Biochemist: The binder covers a patch of helices and loops on the C-terminal domain of FliG, a bacterial flagellar motor switch protein.

The target sequence is: MMFTFDDIARLTDREIQLILREVDTKDLATALKGAQPEMQDRIFSNVSERVSTMIKEEMEFSGPVRLSDVEEVQLRIVQTVRQLEEAGQITVVRGETQDVFV

The starting minibinder, 75 residues long, is: SKEELLDEYTEMLEEAAEEENNEEFFEIAAEKLEELVERGLTPQKLLWFFNQADMLDKNGEDPEKIFEIYEEATQ

Modelled complex:
């Protein structure tokens, strides 16, 4: 069962805020270059317009990046999510434990 | 560096104070930002604090909420 960077879009706004507290802007900008539009929208909806502009400028300033660098950064952020889950601060639903008893 | 980021975020807070016409709110936020820097918080937590302050102002929240996000930044 693999949780990917784009799966962060399914978390609550509060949980996304907790992740943003632990991820620096350069890493976030790099990771977002390889993210689906839905994931980008979720991140930008959780930051102010001033911070959104700052992140978008970082994405443009850094220029082209290697896909492997993006994937490495995304994995690092996913590990941060796992640490928050282990600390009980976020809940990651992996889609297989929806039990209904009748 | 932390000093360069503090200068940058302080300038952003001053600009926000002028744009939003909310100097009291952002003066308090700037004081707390300086405290976070002195305590050694990471650049991402400093930016997170600024982001929260900016969103609180946009929502018209009382300056007392700044102390709440200050405490959250230190967790």
């Amino acid at each position: 069962m693999m949780f990917t960077f784009d799966d962060i879009a399914r978390l609550t706004d509060r949980e996304i805020q907790l992740i943003l507290r632990e991820v620096d802007t350069k890493d976030l900008a790099t990771a977002l270059k390889g993210a689906q539009p839905e994931m980008q929208d979720r991140i930008f909806s959780n930051v102010s317009e001033r911070v959104s502009t700052m992140i978008k400028e970082e994405m443009e300033f850094s220029g082209p990046v290697r896909l492997s660098d993006v994937e490495e950064v995304q994995l690092r952020i996913v590990q941060t999510v796992r640490q928050l889950e282990e600390a009980g601060q976020i809940t990651v639903v992996r889609g297989e434990t929806q039990d209904v008893f009748v | 560096s932390k000093e360069e980021l503090l200068d940058e975020y302080t300038e952003m807070l001053e600009e926000a104070a002028e744009e939003e016409n909310n100097e009291e709110f952002f003066e308090i936020a700037a004081e707390k930002l300086e405290e976070l820097v002195e305590r050694g918080l990471t650049p991402q937590k400093l930016l997170w604090f600024f982001n929260q302050a900016d969103m609180l102002d946009k929502n018209g929240e009382d300056p007392e909420k700044i102390f709440e996000i200050y405490e959250e930044a230190t967790q």

How do they meet?

Structural biologist: The binder's third helix lies across two target stretches, around R21 and around S48, while its first helix reaches target R50 and M54. All structures and binding outcomes here are computed predictions, not measurements. Each trial mutates the best design so far, the reference, and is compared with it.

Biochemist: What does the binder mutation Q52D do?

Structural biologist: It is predicted to impair binding severely. Q52, in the third helix, hydrogen-bonds to target Q17, whereas the mutant has no reliable placement. Aspartate is shorter, charged and unable to donate a hydrogen bond, so it may be a poor partner there.

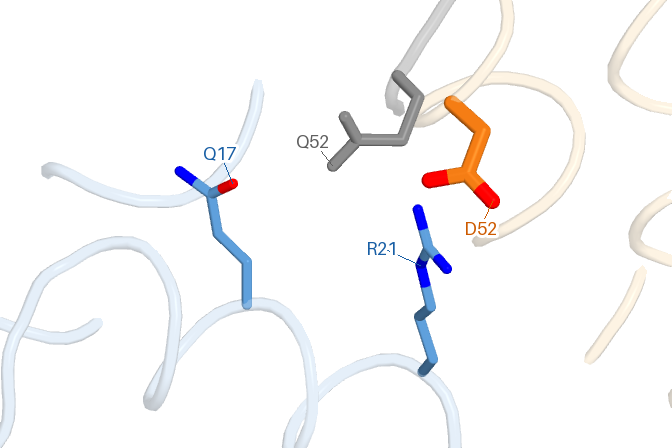
Q52D is shown near target Q17 and R21, with the old side chain gray, the new one orange and target residues blue. Dashes in these pictures mark polar contacts in a single prediction; only those that persist from model to model count as bonds in the text.

Biochemist: And L41M?

Structural biologist: It is predicted to be harmless, but no help. Neither hydrophobic side chain keeps contact with the target from this loop, and leucine stays.

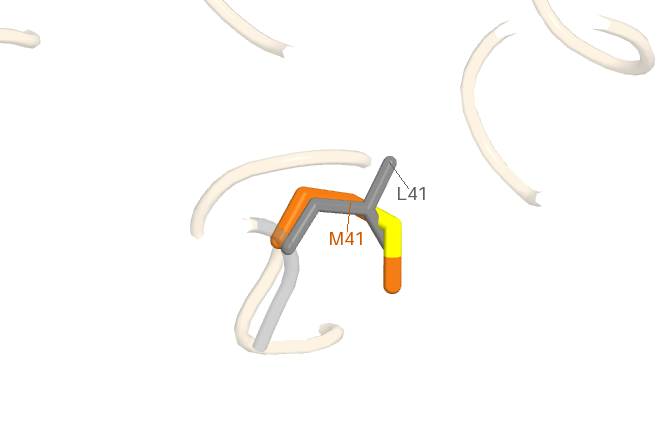
The binder is shown around L41M.

Biochemist: What about D57G?

Structural biologist: On this reference, it is predicted to be very harmful. D57, in the third helix, has no lasting target contact, so the contacts don't explain why the docking becomes uncertain.

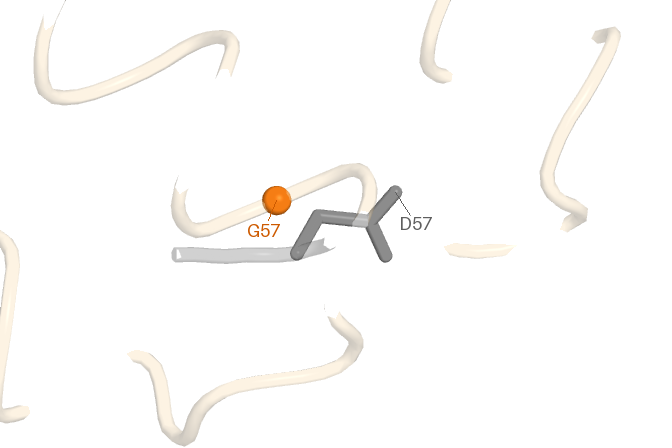
The view centers on binder mutation D57G.

Biochemist: How do Q44Y, W48K and E72D fare together?

Structural biologist: They are predicted to impair binding greatly. In the third helix, Q44 rests against target E22 and V23, and W48 against L20 and R21 while hydrogen-bonding to the Q17 backbone. Fourth-helix E72 pairs with target R14. The variant has no convincing fit. Lysine might repel R21, but no mutation can be blamed individually.

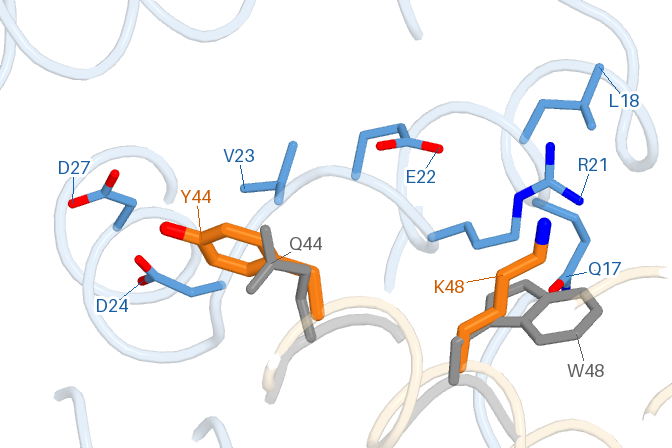
Q44Y and W48K appear with target Q17, R21, E22 and V23.

Biochemist: What happens with N21D, F50L and N59D?

Structural biologist: This combination is predicted to improve binding, and becomes the reference. Third-helix F50 lies against target R50 and V51, whereas leucine only grazes R50. Binder M12 gains packing with R50, and L47 with V51, though binder E19 loses its R50 salt bridge and D54 and M55 lose some packing.

The smaller leucine may let its neighbors settle closer. Positions 21, in a loop, and 59, in the third helix, stay off the interface, but their new charges could also matter, so the credit belongs to the set.

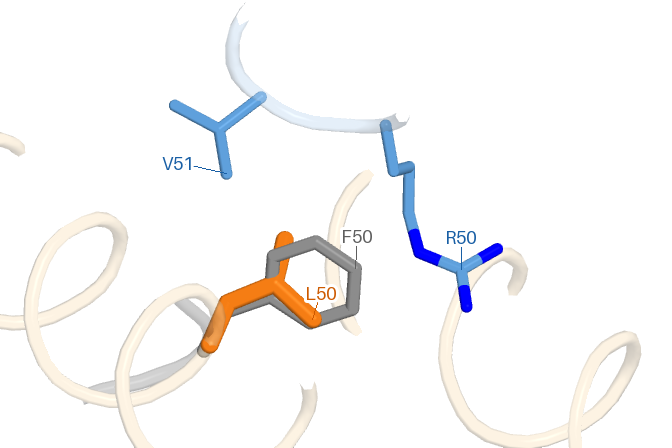
F50L is shown beside target R50 and V51.

Biochemist: What does R39N do on that background?

Structural biologist: It is predicted to be strongly harmful. R39, in the second helix, has no regular target partner, yet the mutant's placement is unreliable. Asparagine favors helices less, so the cause may lie within the binder.

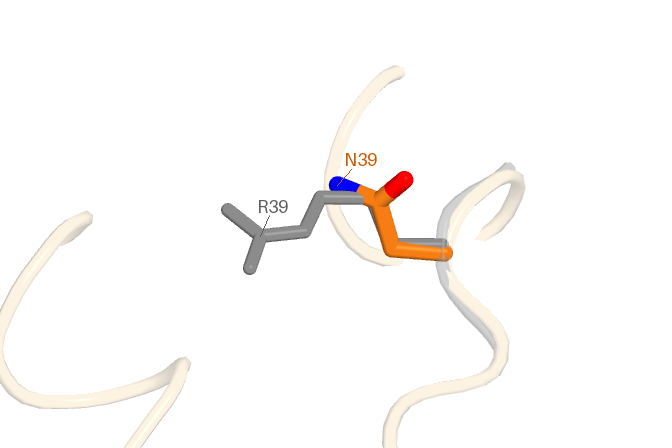
Binder mutation R39N is seen close up.

Biochemist: And L41M on this reference?

Structural biologist: Here it is predicted to impair binding. The loop residue still stays clear of the target, and binder L50 gains packing against target R50, which doesn't explain the setback. Leucine stays again.

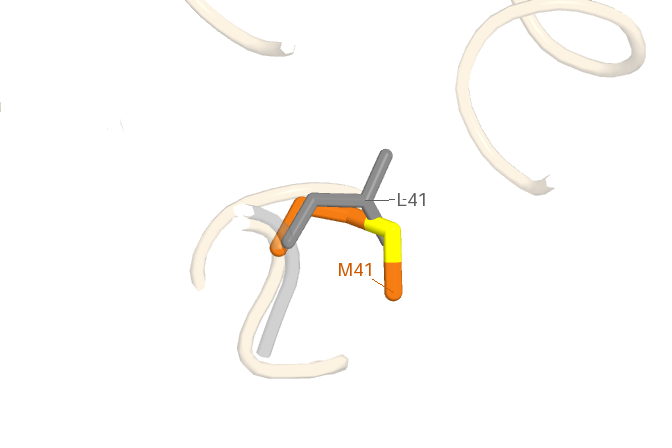
The view centers on binder mutation L41M.

Biochemist: What about A16Q, Q44W and N51Y?

Structural biologist: Together they are predicted to be very harmful. First-helix A16 brushes target R50, and binder Q44 covers E22 through D24. Third-helix N51 hydrogen-bonds to the target backbone at N46 and S48 while nestling against V47 and V51. Every replacement is larger, so crowding may be why no clear binding arrangement emerges.

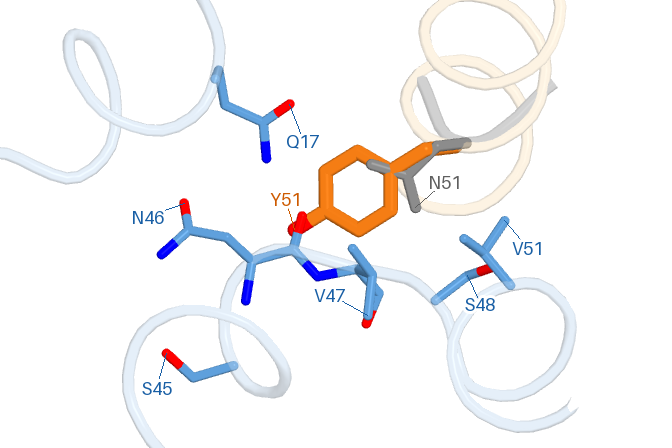
N51Y appears with target N46, V47, S48 and V51.

Biochemist: How does E71K fare?

Structural biologist: It is predicted to impair binding sharply. E71, in the fourth helix, holds no persistent target contact, and the mutant docks uncertainly. Reversing the charge might upset the binder's own electrostatics, but the contacts offer no answer.

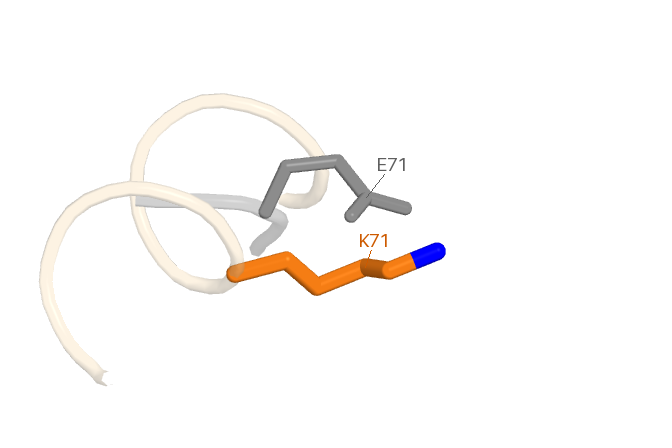
The binder is shown around E71K.

Biochemist: And the trial with M12K, N51Q and E72L?

Structural biologist: That set is predicted to be severely harmful. It puts a charge where first-helix M12 meets target R50 and M54, lengthens the side chain that bonds to the target backbone, and removes the acid paired with target R14. Any of these could account for the lack of a dependable complex.

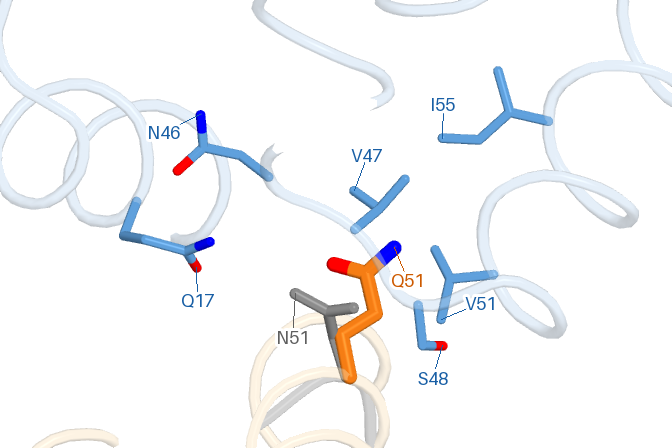
N51Q is shown with target N46, V47, S48 and V51.

Biochemist: What does K45N do?

Structural biologist: It is predicted to impair binding greatly. K45, in the third helix, leans on target R21, while the mutant cannot be placed with confidence. Lysine's long hydrocarbon stem may supply packing that asparagine cannot, even beside another positive residue.

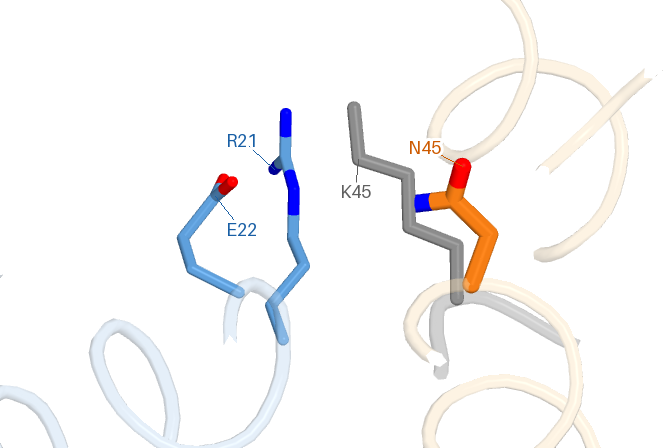
K45N appears near target R21 and E22.

Biochemist: What about W48F, N51S and I66F?

Structural biologist: These are predicted to be very harmful. Binder W48 and N51 both hydrogen-bond to the target backbone; phenylalanine lacks tryptophan's donor, and serine may fall short. Fourth-helix I66 has no stable target contact. The variant's position is unresolved, and the effects cannot be separated.

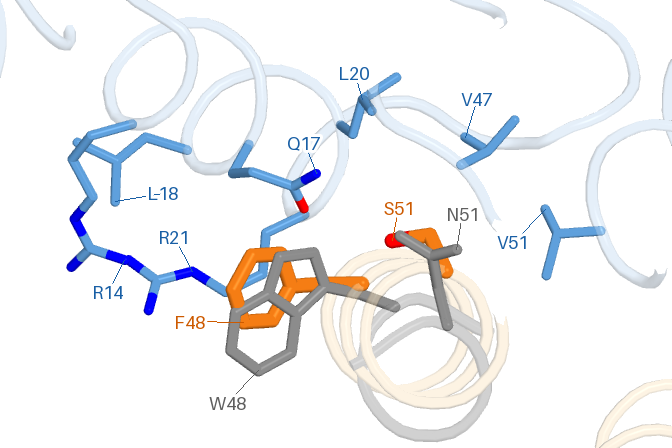
W48F and N51S are shown with target Q17, R21, V47 and V51.

Biochemist: And M12Q alone?

Structural biologist: It is predicted to impair binding severely. Methionine's packing against target R50 and M54 gives way to an uncertain fit. Glutamine is similar in length but polar, suggesting that this spot needs a hydrophobic side chain, which also fits the trial containing M12K.

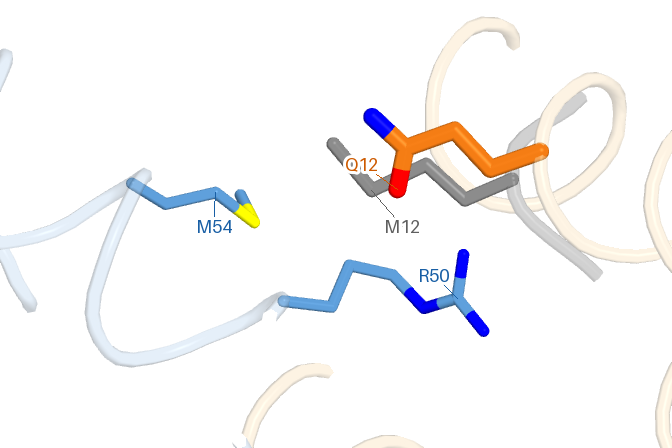
M12Q appears beside target R50 and M54.

Biochemist: How do N51S, G60P and E68K fare?

Structural biologist: They are predicted to be highly harmful. Of the original residues, only N51 consistently touches the target, and the variant lacks a credible placement. Serine may miss the backbone hydrogen bonds, but proline could also strain the loop, or the charge reversal disturb the fourth helix.

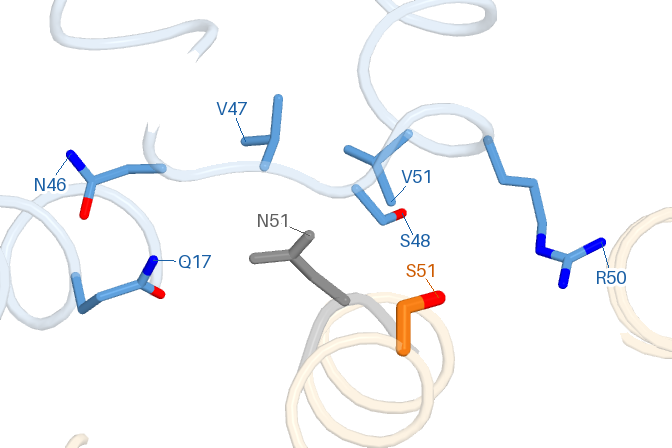
N51S is shown near target N46, V47, S48 and V51.

Biochemist: What happens with E8I, E72D and Q75E?

Structural biologist: The trio is predicted to impair binding drastically. First-helix E8 skims target M54, and terminal Q75 skims R21. Binder E72 does more, with a salt bridge to R14 and a hydrogen bond from its backbone to R21. Aspartate might not reach R14, though with combined mutations and doubtful docking that is tentative.

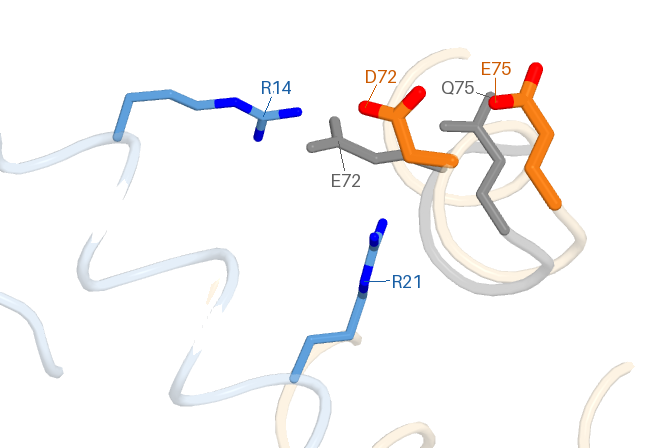
E72D and Q75E appear with target R14 and R21.

Biochemist: And A73E?

Structural biologist: It is predicted to be very harmful. Fourth-helix A73 lightly touches target R21, so glutamate might seem a natural partner, yet no trustworthy complex results. There may be too little room for a larger, charged group.

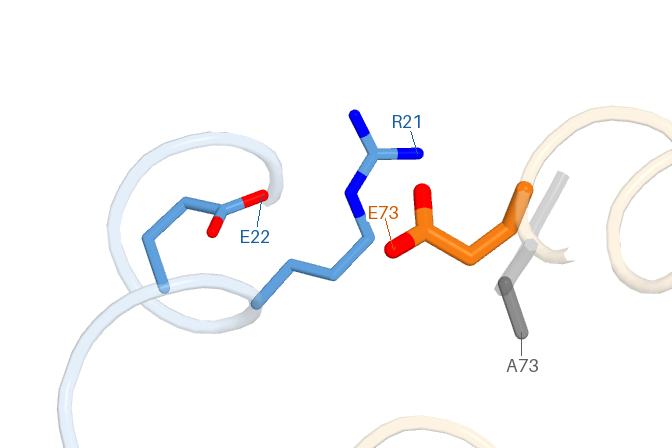
A73E is shown near target R21 and E22.

Biochemist: What does D57G do on the current reference?

Structural biologist: Now it is predicted to improve binding greatly, and it is kept. Neither residue at 57 engages the target, but contacts shift elsewhere. Binder Y9 gains a hydrogen bond to target T25, M12 adds packing with V51, and A16 with R50. Binder L47 leaves V51 and M54, and W48 loses its bond to the Q17 backbone.

Glycine may loosen the end of the third helix and let the first sit closer. Since it is predicted to be very harmful in the starting design, its benefit apparently depends on one or more of N21D, F50L and N59D.

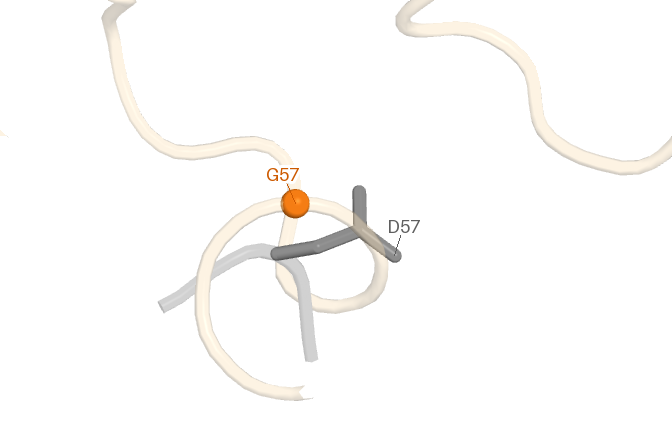
Binder mutation D57G is seen close up.

Biochemist: Which design is best overall?

Structural biologist: The one carrying N21D, F50L, D57G and N59D. Together they are predicted to improve binding greatly over the start, with a confidently modeled interface.

Its sequence is: SKEELLDEYTEMLEEAAEEEDNEEFFEIAAEKLEELVERGLTPQKLLWFLNQADMLGKDGEDPEKIFEIYEEATQ

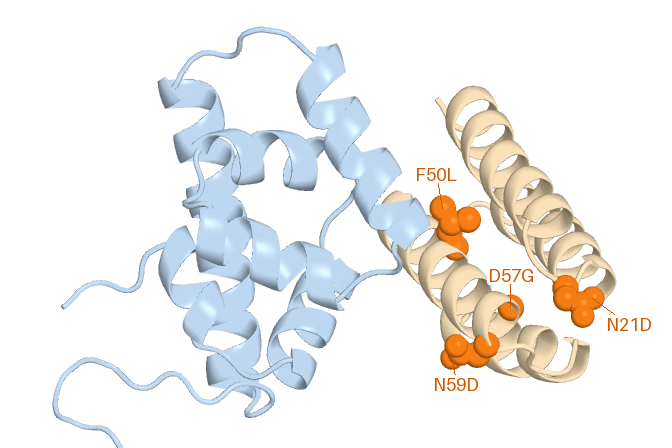
The final complex shows the target in pale blue and the binder in pale orange, with side chains that differ from the start as orange spheres.

Biochemist: So what does this target want from a binder?

Structural biologist: The predictions favor hydrophobic side chains over target V51 and M54, supplied by binder Y9, M12 and L50, with M12 the best supported individually. They favor acids at binder 19, 20 and 54 around target R50, with binder E72 paired to R21 and K58 to E49. Binder Q44 and L47 cover the region around target D24, W48 lays its broad ring against R21, and the short amide of N51 bonds to the S48 backbone. Every variant altering Q44, W48, N51 or E72 fares badly, although none is changed alone.

The predictions argue against a polar residue at binder 12, aspartate at 52, asparagine at 39 or 45, lysine at 71 and glutamate at 73. They favor glycine at 57 only alongside the other retained mutations, so even positions outside the interface need judging in the context of the whole binder.